A phenylalanine on a helix of a bacterial PIN domain-containing protein lies amid small hydrophobic side chains, with charged residues nearby. This patch is the target site for a 65-residue helical minibinder. Nothing here was measured in an experiment: structures and binding effects alike are computed predictions.

Target: MSSAPPCSAHRPGRPLVLGVASRRRPGLSTDSGPVTLLLDTHFLIWLALGSKRLAEFHWLDRHRQWGVSTVSFLEIQSLAEIGRISVRNPEFTRAVMEDPRFSVDDIPLVTLIRHALGLEWTRDPFDRMLVAHSTARRLPLCTTDRSIRAHHRLVATE

Starting binder: SFKEKYAKEIAKLEKKAKKNKDPEVREAYERELARFKLLIKGGASEEAQKEFAAQFRLLKALLPV

Predicted starting complex, target first:
Amino acid sequence: MSSAPPCSAHRPGRPLVLGVASRRRPGLSTDSGPVTLLLDTHFLIWLALGSKRLAEFHWLDRHRQWGVSTVSFLEIQSLAEIGRISVRNPEFTRAVMEDPRFSVDDIPLVTLIRHALGLEWTRDPFDRMLVAHSTARRLPLCTTDRSIRAHHRLVATE
Amino acid sequence: SFKEKYAKEIAKLEKKAKKNKDPEVREAYERELARFKLLIKGGASEEAQKEFAAQFRLLKALLPV
């Protein structure tokens, strides 16, 4: 069976348990220290839902905060418009910005575009911009996307 | 009280979640709402209440209307 039993130390949505999410350094959300990884849009959604898929990624809990690109907010809205997910915006964007587990990185758009122009191996503009964000900030990108993992050097492994 | 503040809204969201036709989304919402119900039963410090409020707002933003 390739589906191993879930790790007993990690459950989907464990960082969402009240009080457990603050076991790290208390009271700090933004600017409290360097962000050490960048989430792709799917990981942001999974963390927001407490998806059981997170059981495979228990190493996420080793990061003090999870970096979020503003690109992911636009991608989430796009997914909602084509019926792939349900979301209430701007409420979702505001809630992520208020949640101390996340650090929304306000990177200048011109910087993102400069790094994105050469990423010809992908036609998905959201993937392109997320990879550009990871490159520009030198933050490992947390993703299961096979194309990104095949072409991008800075992918989070732990 | 903290429990009174959220108990009615959690119950309302549980009813909406049961009507969701996507089994994976329904299961995720039901699991998270059950977790929130346990948290409000146990009481919470002021800081824990703020963290609850942030996470609860995030979950609500993903619930179909």

At the start, the binder's third helix lays L58, A61 and L62 against that phenylalanine, the target's F92, while its second helix meets the target's L49 and G50. Edits always name binder residues. Each mutant is built on the working design, the best so far, and compared with it.

The first mutant, A28L, enlarges a second-helix alanine that grazes the target's L49. It is predicted to bind much more weakly, and no reliable pose emerges. There may be too little room for leucine here.

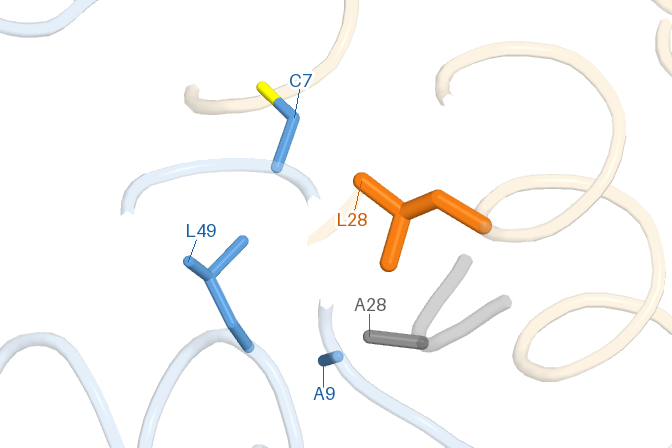
A28L beside the target's L49, with the old side chain gray, the new one orange and target residues blue. Here and below, any dashes link polar atoms that lie close in one sampled model; the text goes by what most predictions agree on, which may be fewer bonds.

R35F replaces a second-helix arginine that brushes the target's L16 and L18. With it comes A61N, at an alanine that packs against the target's E91 and F92 and shares a backbone hydrogen bond with its R88. Predicted binding is far weaker, with no dependable pose. Polar asparagine may suit the surface of F92 poorly, but either edit could be responsible.

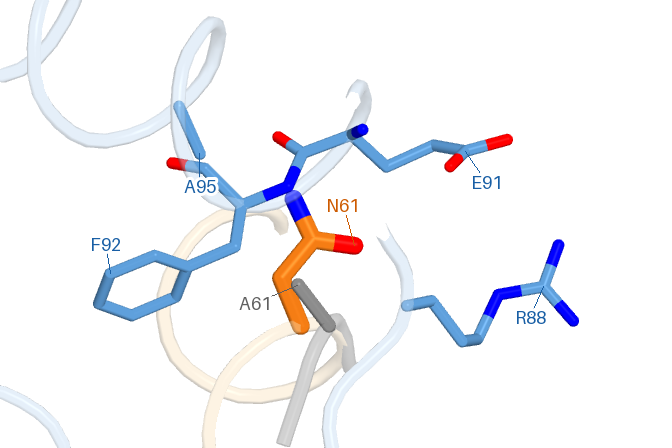
A61N, laid onto the earlier pose, with the target's R88, E91 and F92.

Next, R31F removes an arginine hydrogen-bonded to the target's G50 backbone, and L58Y alters a leucine nestled among the target's A48, F92, A95 and F102. This mutant is expected to bind much more weakly. It has no trustworthy pose, though a lost hydrogen bond and a crowded pocket are both plausible causes.

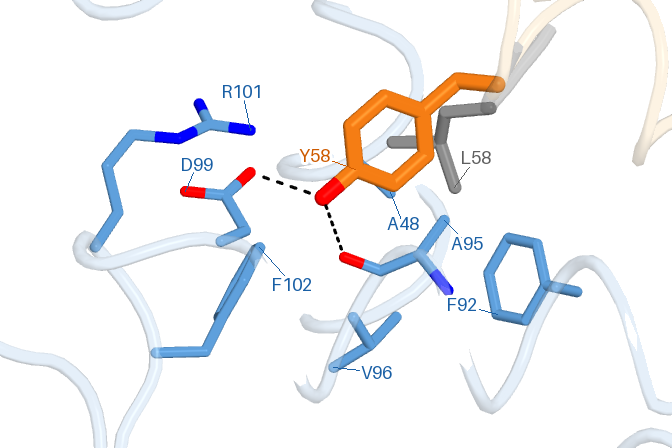
L58Y among the target's A48, F92, A95 and F102.

L58V shrinks that same leucine, while A48E changes a third-helix alanine that skims the target's L18. The pair is predicted to bind more tightly and becomes the working design. The binder's E48 makes no steady contact. V58 keeps the target's A48, F92 and A95 and trades F102 for V96 and D99, and the binder's L59 now reaches the target's L49. A smaller side chain may seat the helix better, although neither edit is tested alone.

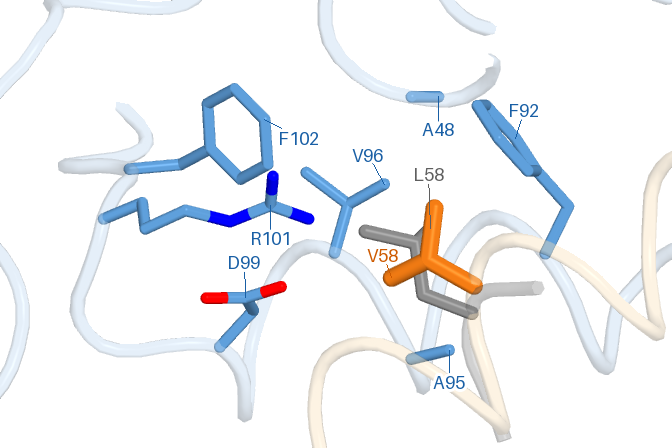
L58V with the target's A48, F92, A95, V96 and D99.

R35I stands alone, replacing an arginine that now only grazes the target's R14 and P15. Modelled binding weakens sharply, and no convincing pose remains. Such light contacts do not explain this; perhaps arginine supports the binder's own helix better than β-branched isoleucine.

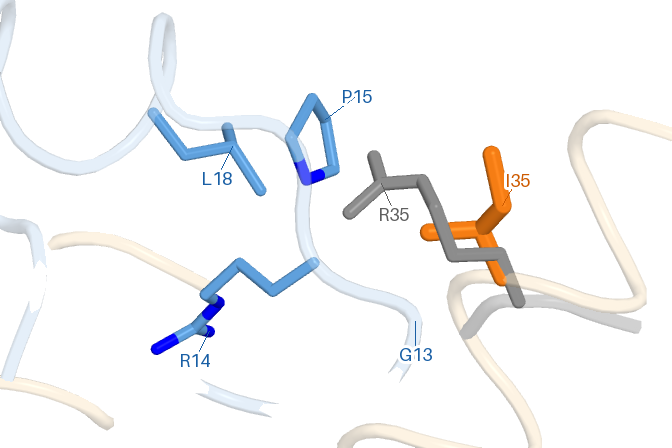
R35I, laid onto the earlier pose, near the target's R14 and P15.

A54L and L62F enlarge two third-helix residues, one resting on the target's D99, the other on its A48, L49, V87 and F92. The prediction is weaker binding, so both are dropped. In a shifted pose, L54 meets the target's E98 and P100, F62 adds its I45, and the binder's A61 loses the target's E91. The combined bulk may displace the helix.

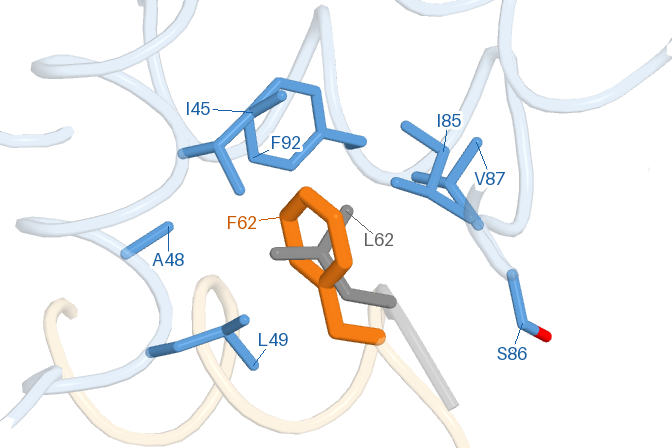
L62F with the target's I45, A48, L49, V87 and F92.

Q55R changes a third-helix glutamine that lies against the target's R101. It is predicted to bind more tightly, and the edit is carried forward. R55 still packs against R101 despite their like charges, as arginines can by stacking their flat ends. The pose also shifts: the binder's E24 hydrogen-bonds to the target's S51 and its R31 to the target's L49 backbone, while Y29 and E32 leave L49. The gain may owe as much to this rearrangement as to the arginine pair.

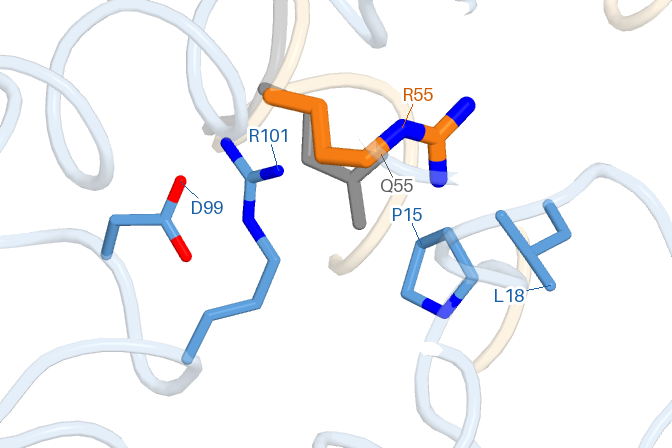
Q55R beside the target's D99 and R101.

R31A removes the side chain now bonded to the target's L49 and G50 backbone, and R35H replaces an arginine with no steady contact. Together they are expected to bind more weakly. Neither new residue holds onto the target, and the bond from the binder's E24 disappears as the pose moves. Alanine's inability to hydrogen-bond through its side chain is a likely factor, but position 35 is also sensitive.

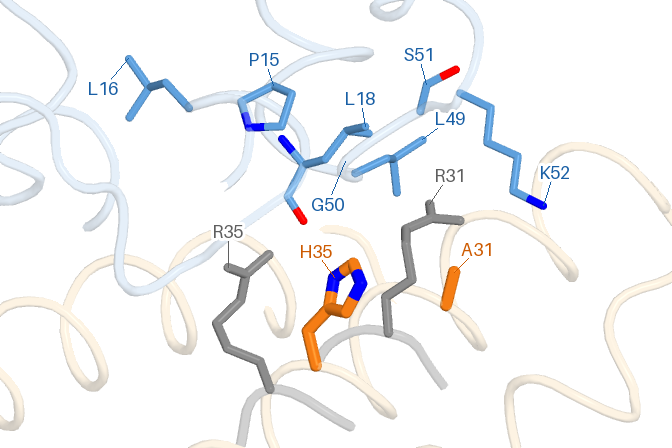
R31A and R35H, with the target's L18, L49 and G50.

K5Y, in the first helix, and S45T, in a loop, change residues without lasting target contacts. Predicted binding is about the same, and the working design stays. The new residues also remain off the interface. A pose shift exchanges the E24 bond and one R31 bond for packing along the second helix, which suggests those bonds can be compensated for.

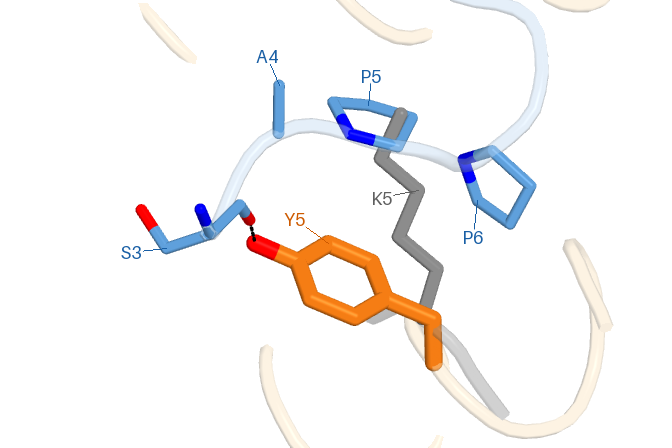
K5Y, with the old binder laid onto the new pose, near the target's A4, P5 and P6.

E27R reverses a second-helix charge lightly touching the target's K52, and L59K replaces a leucine packed on the target's L49. This mutant is predicted to bind far more weakly. R27 finds no steady partner, while K59 hydrogen-bonds to the backbone of the target's A48 and L49. Those bonds may not repay the cost of bringing a charge into a hydrophobic patch, and R27 could be repelled by K52.

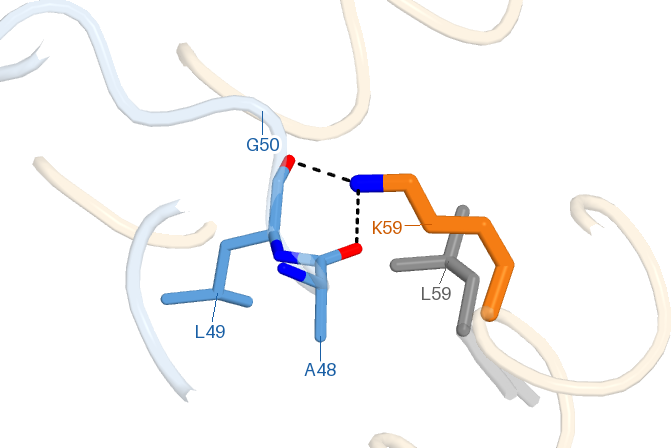
L59K with the target's A48, L49 and G50.

K60E alters a third-helix lysine whose backbone hydrogen-bonds to the target's R88. The computed result is weaker binding. Although glutamate might seem a natural partner for arginine, E60 hardly reaches R88 and the bond is lost. Opposite charges probably help only when geometry brings them together.

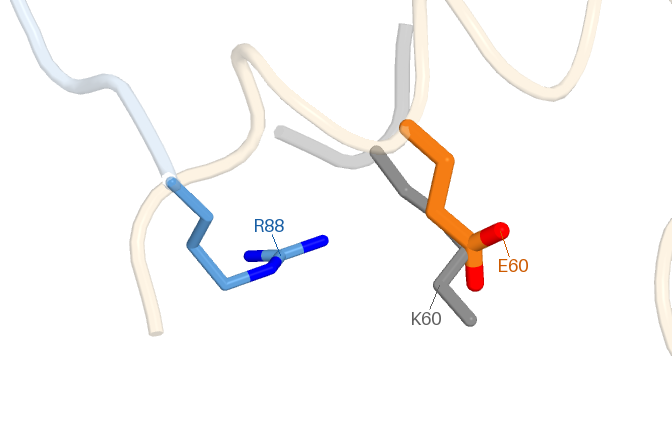
K60E beside the target's R88.

R55Q restores the glutamine beside the target's R101, and L62I reshapes the leucine touching the target's A48, L49, V87 and F92. Binding is predicted to weaken. Q55 still meets R101, but the hydrogen bonds that arrived with R55 vanish, and I62 no longer reaches V87. Undoing the earlier gain may be explanation enough, so isoleucine's own effect is unclear.

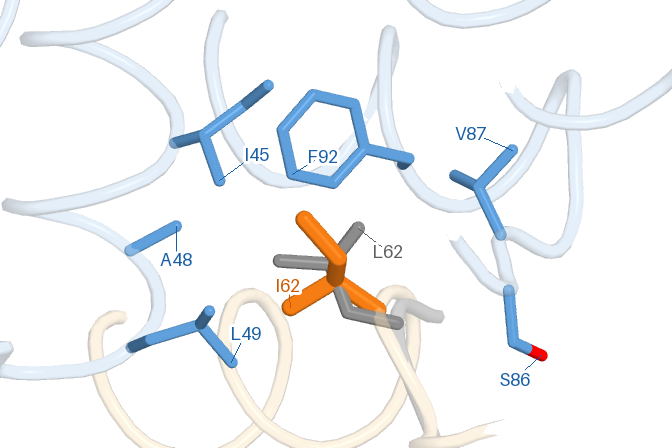
L62I with the target's A48, L49, V87 and F92.

A44G trims a loop alanine that has no steady target contact. This mutant is expected to bind more weakly. Glycine makes no contact either, yet the pose shifts, and E24 and R31 each lose a hydrogen bond. The cause is presumably indirect, perhaps a more flexible loop.

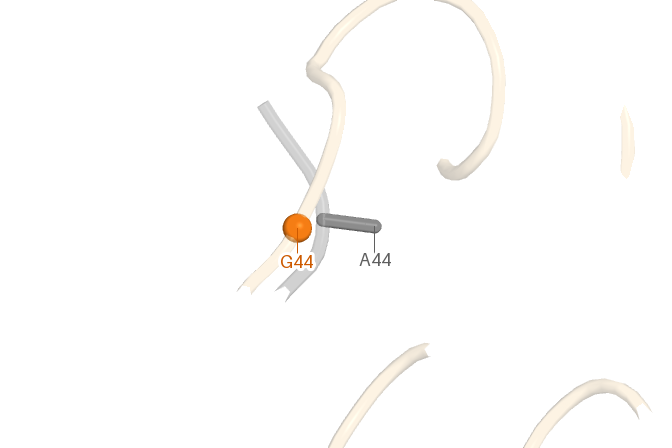
A44G, with the old binder laid onto the new pose and no target residue close enough to draw.

Two earlier edits now meet: S45T, off the interface, and L62F, at the leucine on the target's A48, L49, V87 and F92. Tighter binding is predicted, making this the working design. F62 keeps the last three of those contacts, and the binder's E24, V25 and R31 gain packing on the target's S51, L49 and G50, respectively, though L59 leaves L49. The aromatic ring plausibly fills this patch well, but it is not tested alone. Its earlier setback may reflect its pairing with A54L or the absence of R55.

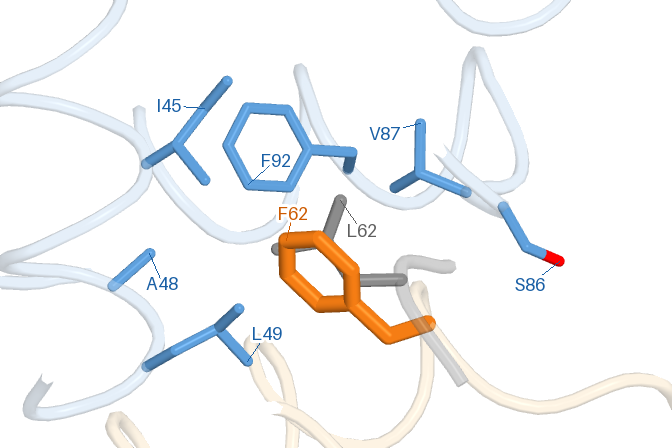
L62F with the target's L49, V87 and F92.

A44G returns at the contact-free loop alanine, now with A61P at the alanine touching the target's R88, E91 and F92. Predicted binding is essentially unchanged, and neither edit is kept. P61 preserves the backbone bond and adds packing on R88. Proline may be tolerated so near the helix end, and could be offsetting a cost from glycine.

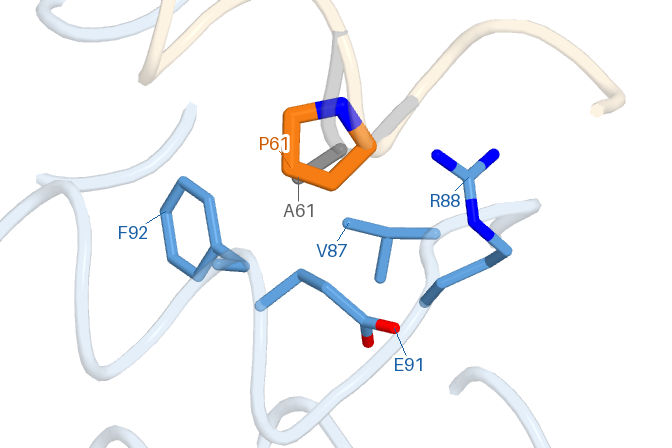
A61P with the target's R88, E91 and F92.

A28S makes a polar residue of the alanine now packed on the target's L49, while R35E reverses a charge with no steady partner. The mutant is predicted to bind much more weakly. S28 still touches L49 and E35 brushes the target's P15, but the pose shifts and the binder's E24 loses the target's S51. A hydroxyl may be unwelcome against leucine, though replacing R35 could itself account for the loss.

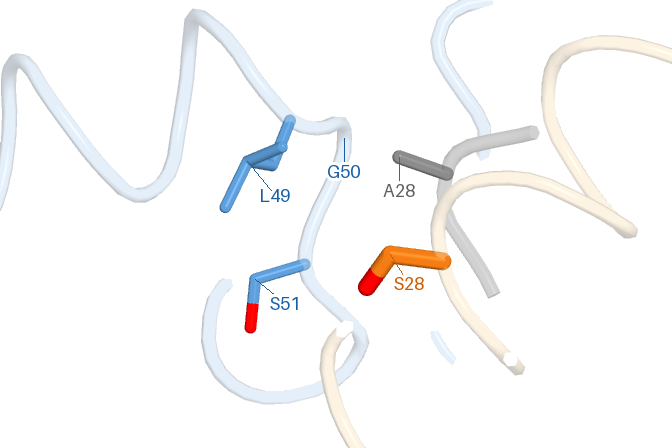
A28S, with the old binder laid onto the new pose, beside the target's L49, G50 and S51.

E51L changes a third-helix glutamate without steady contacts, and V65Q changes the C-terminal valine resting on the target's R88. Modelled binding hardly moves, so the working design stands. L51 only skims the target's P100 and R101, and Q65 retains R88. Both positions seem peripheral enough to accept different chemistry.

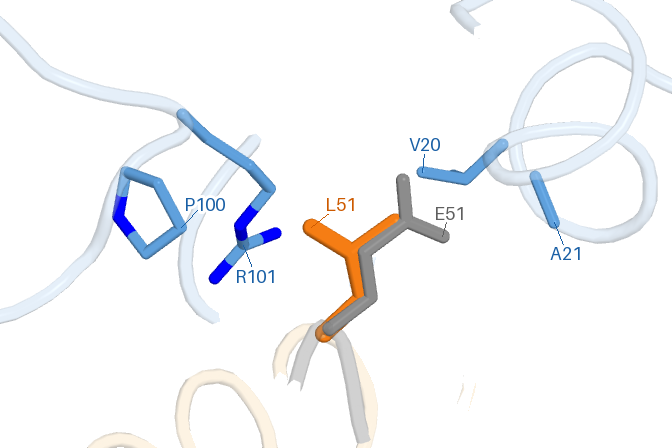
E51L, with the old binder laid onto the new pose, near the target's P100 and R101.

K5Y is paired with F52Y in the third helix; neither old residue steadily touches the target. The prediction is far weaker binding. Both tyrosines stay off the interface, but the pose shifts and the packing recently gained by E24, V25 and R31 disappears. Since K5Y was tolerated in an earlier pair, the hydroxyl at 52 is the likelier cause, perhaps by disturbing the binder's own packing.

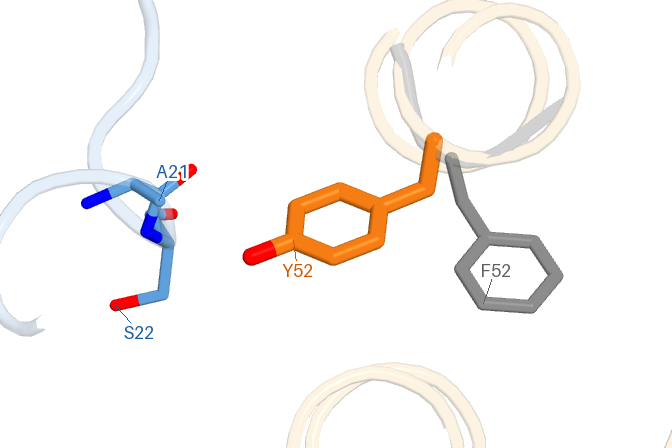
F52Y, with the old binder laid onto the new pose, near the target's A21 and S22.

The best design overall carries S45T, A48E, Q55R, L58V and L62F. It is predicted to bind much more tightly than the starting binder, with a confidently modelled interface.

Final binder: SFKEKYAKEIAKLEKKAKKNKDPEVREAYERELARFKLLIKGGATEEEQKEFAARFRVLKAFLPV

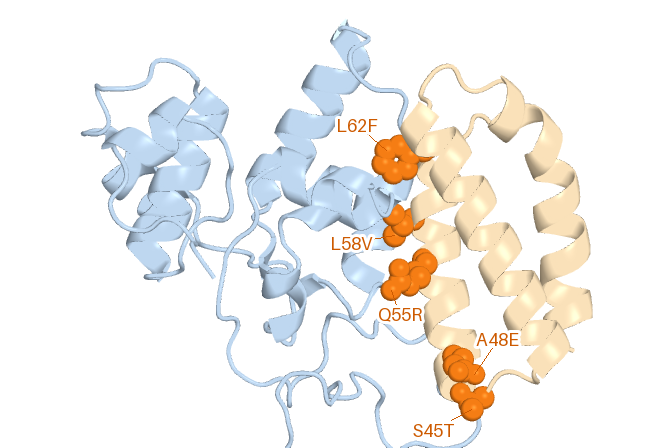
The whole final complex, with the target pale blue, the binder pale orange and side chains that differ from the start as orange spheres.

The predictions favor a closely fitted hydrophobic center. The binder's compact V58 covers the target's A48 and A95, A61 lies on its E91 and F92, and aromatic F62 spans its L49, V87 and F92. On the second helix, V25 and a small A28 cover the target's L49.

Around that center, they favor polar side chains with reach: the binder's E24 for the target's S51 and R53, R31 for the L49 and G50 backbone, R57 for E98, and R55 against R101. The binder's backbone at 60, 61 and 63 holds the target's R88.

The single edits argue against leucine at 28, isoleucine at 35, glycine at 44 and glutamate at 60. Paired edits give less certain warnings against tyrosine at 52 or 58, lysine at 59 and asparagine at 61. Even residues with little target contact deserve care, since every mutant that replaces the binder's R35 is predicted to bind more weakly.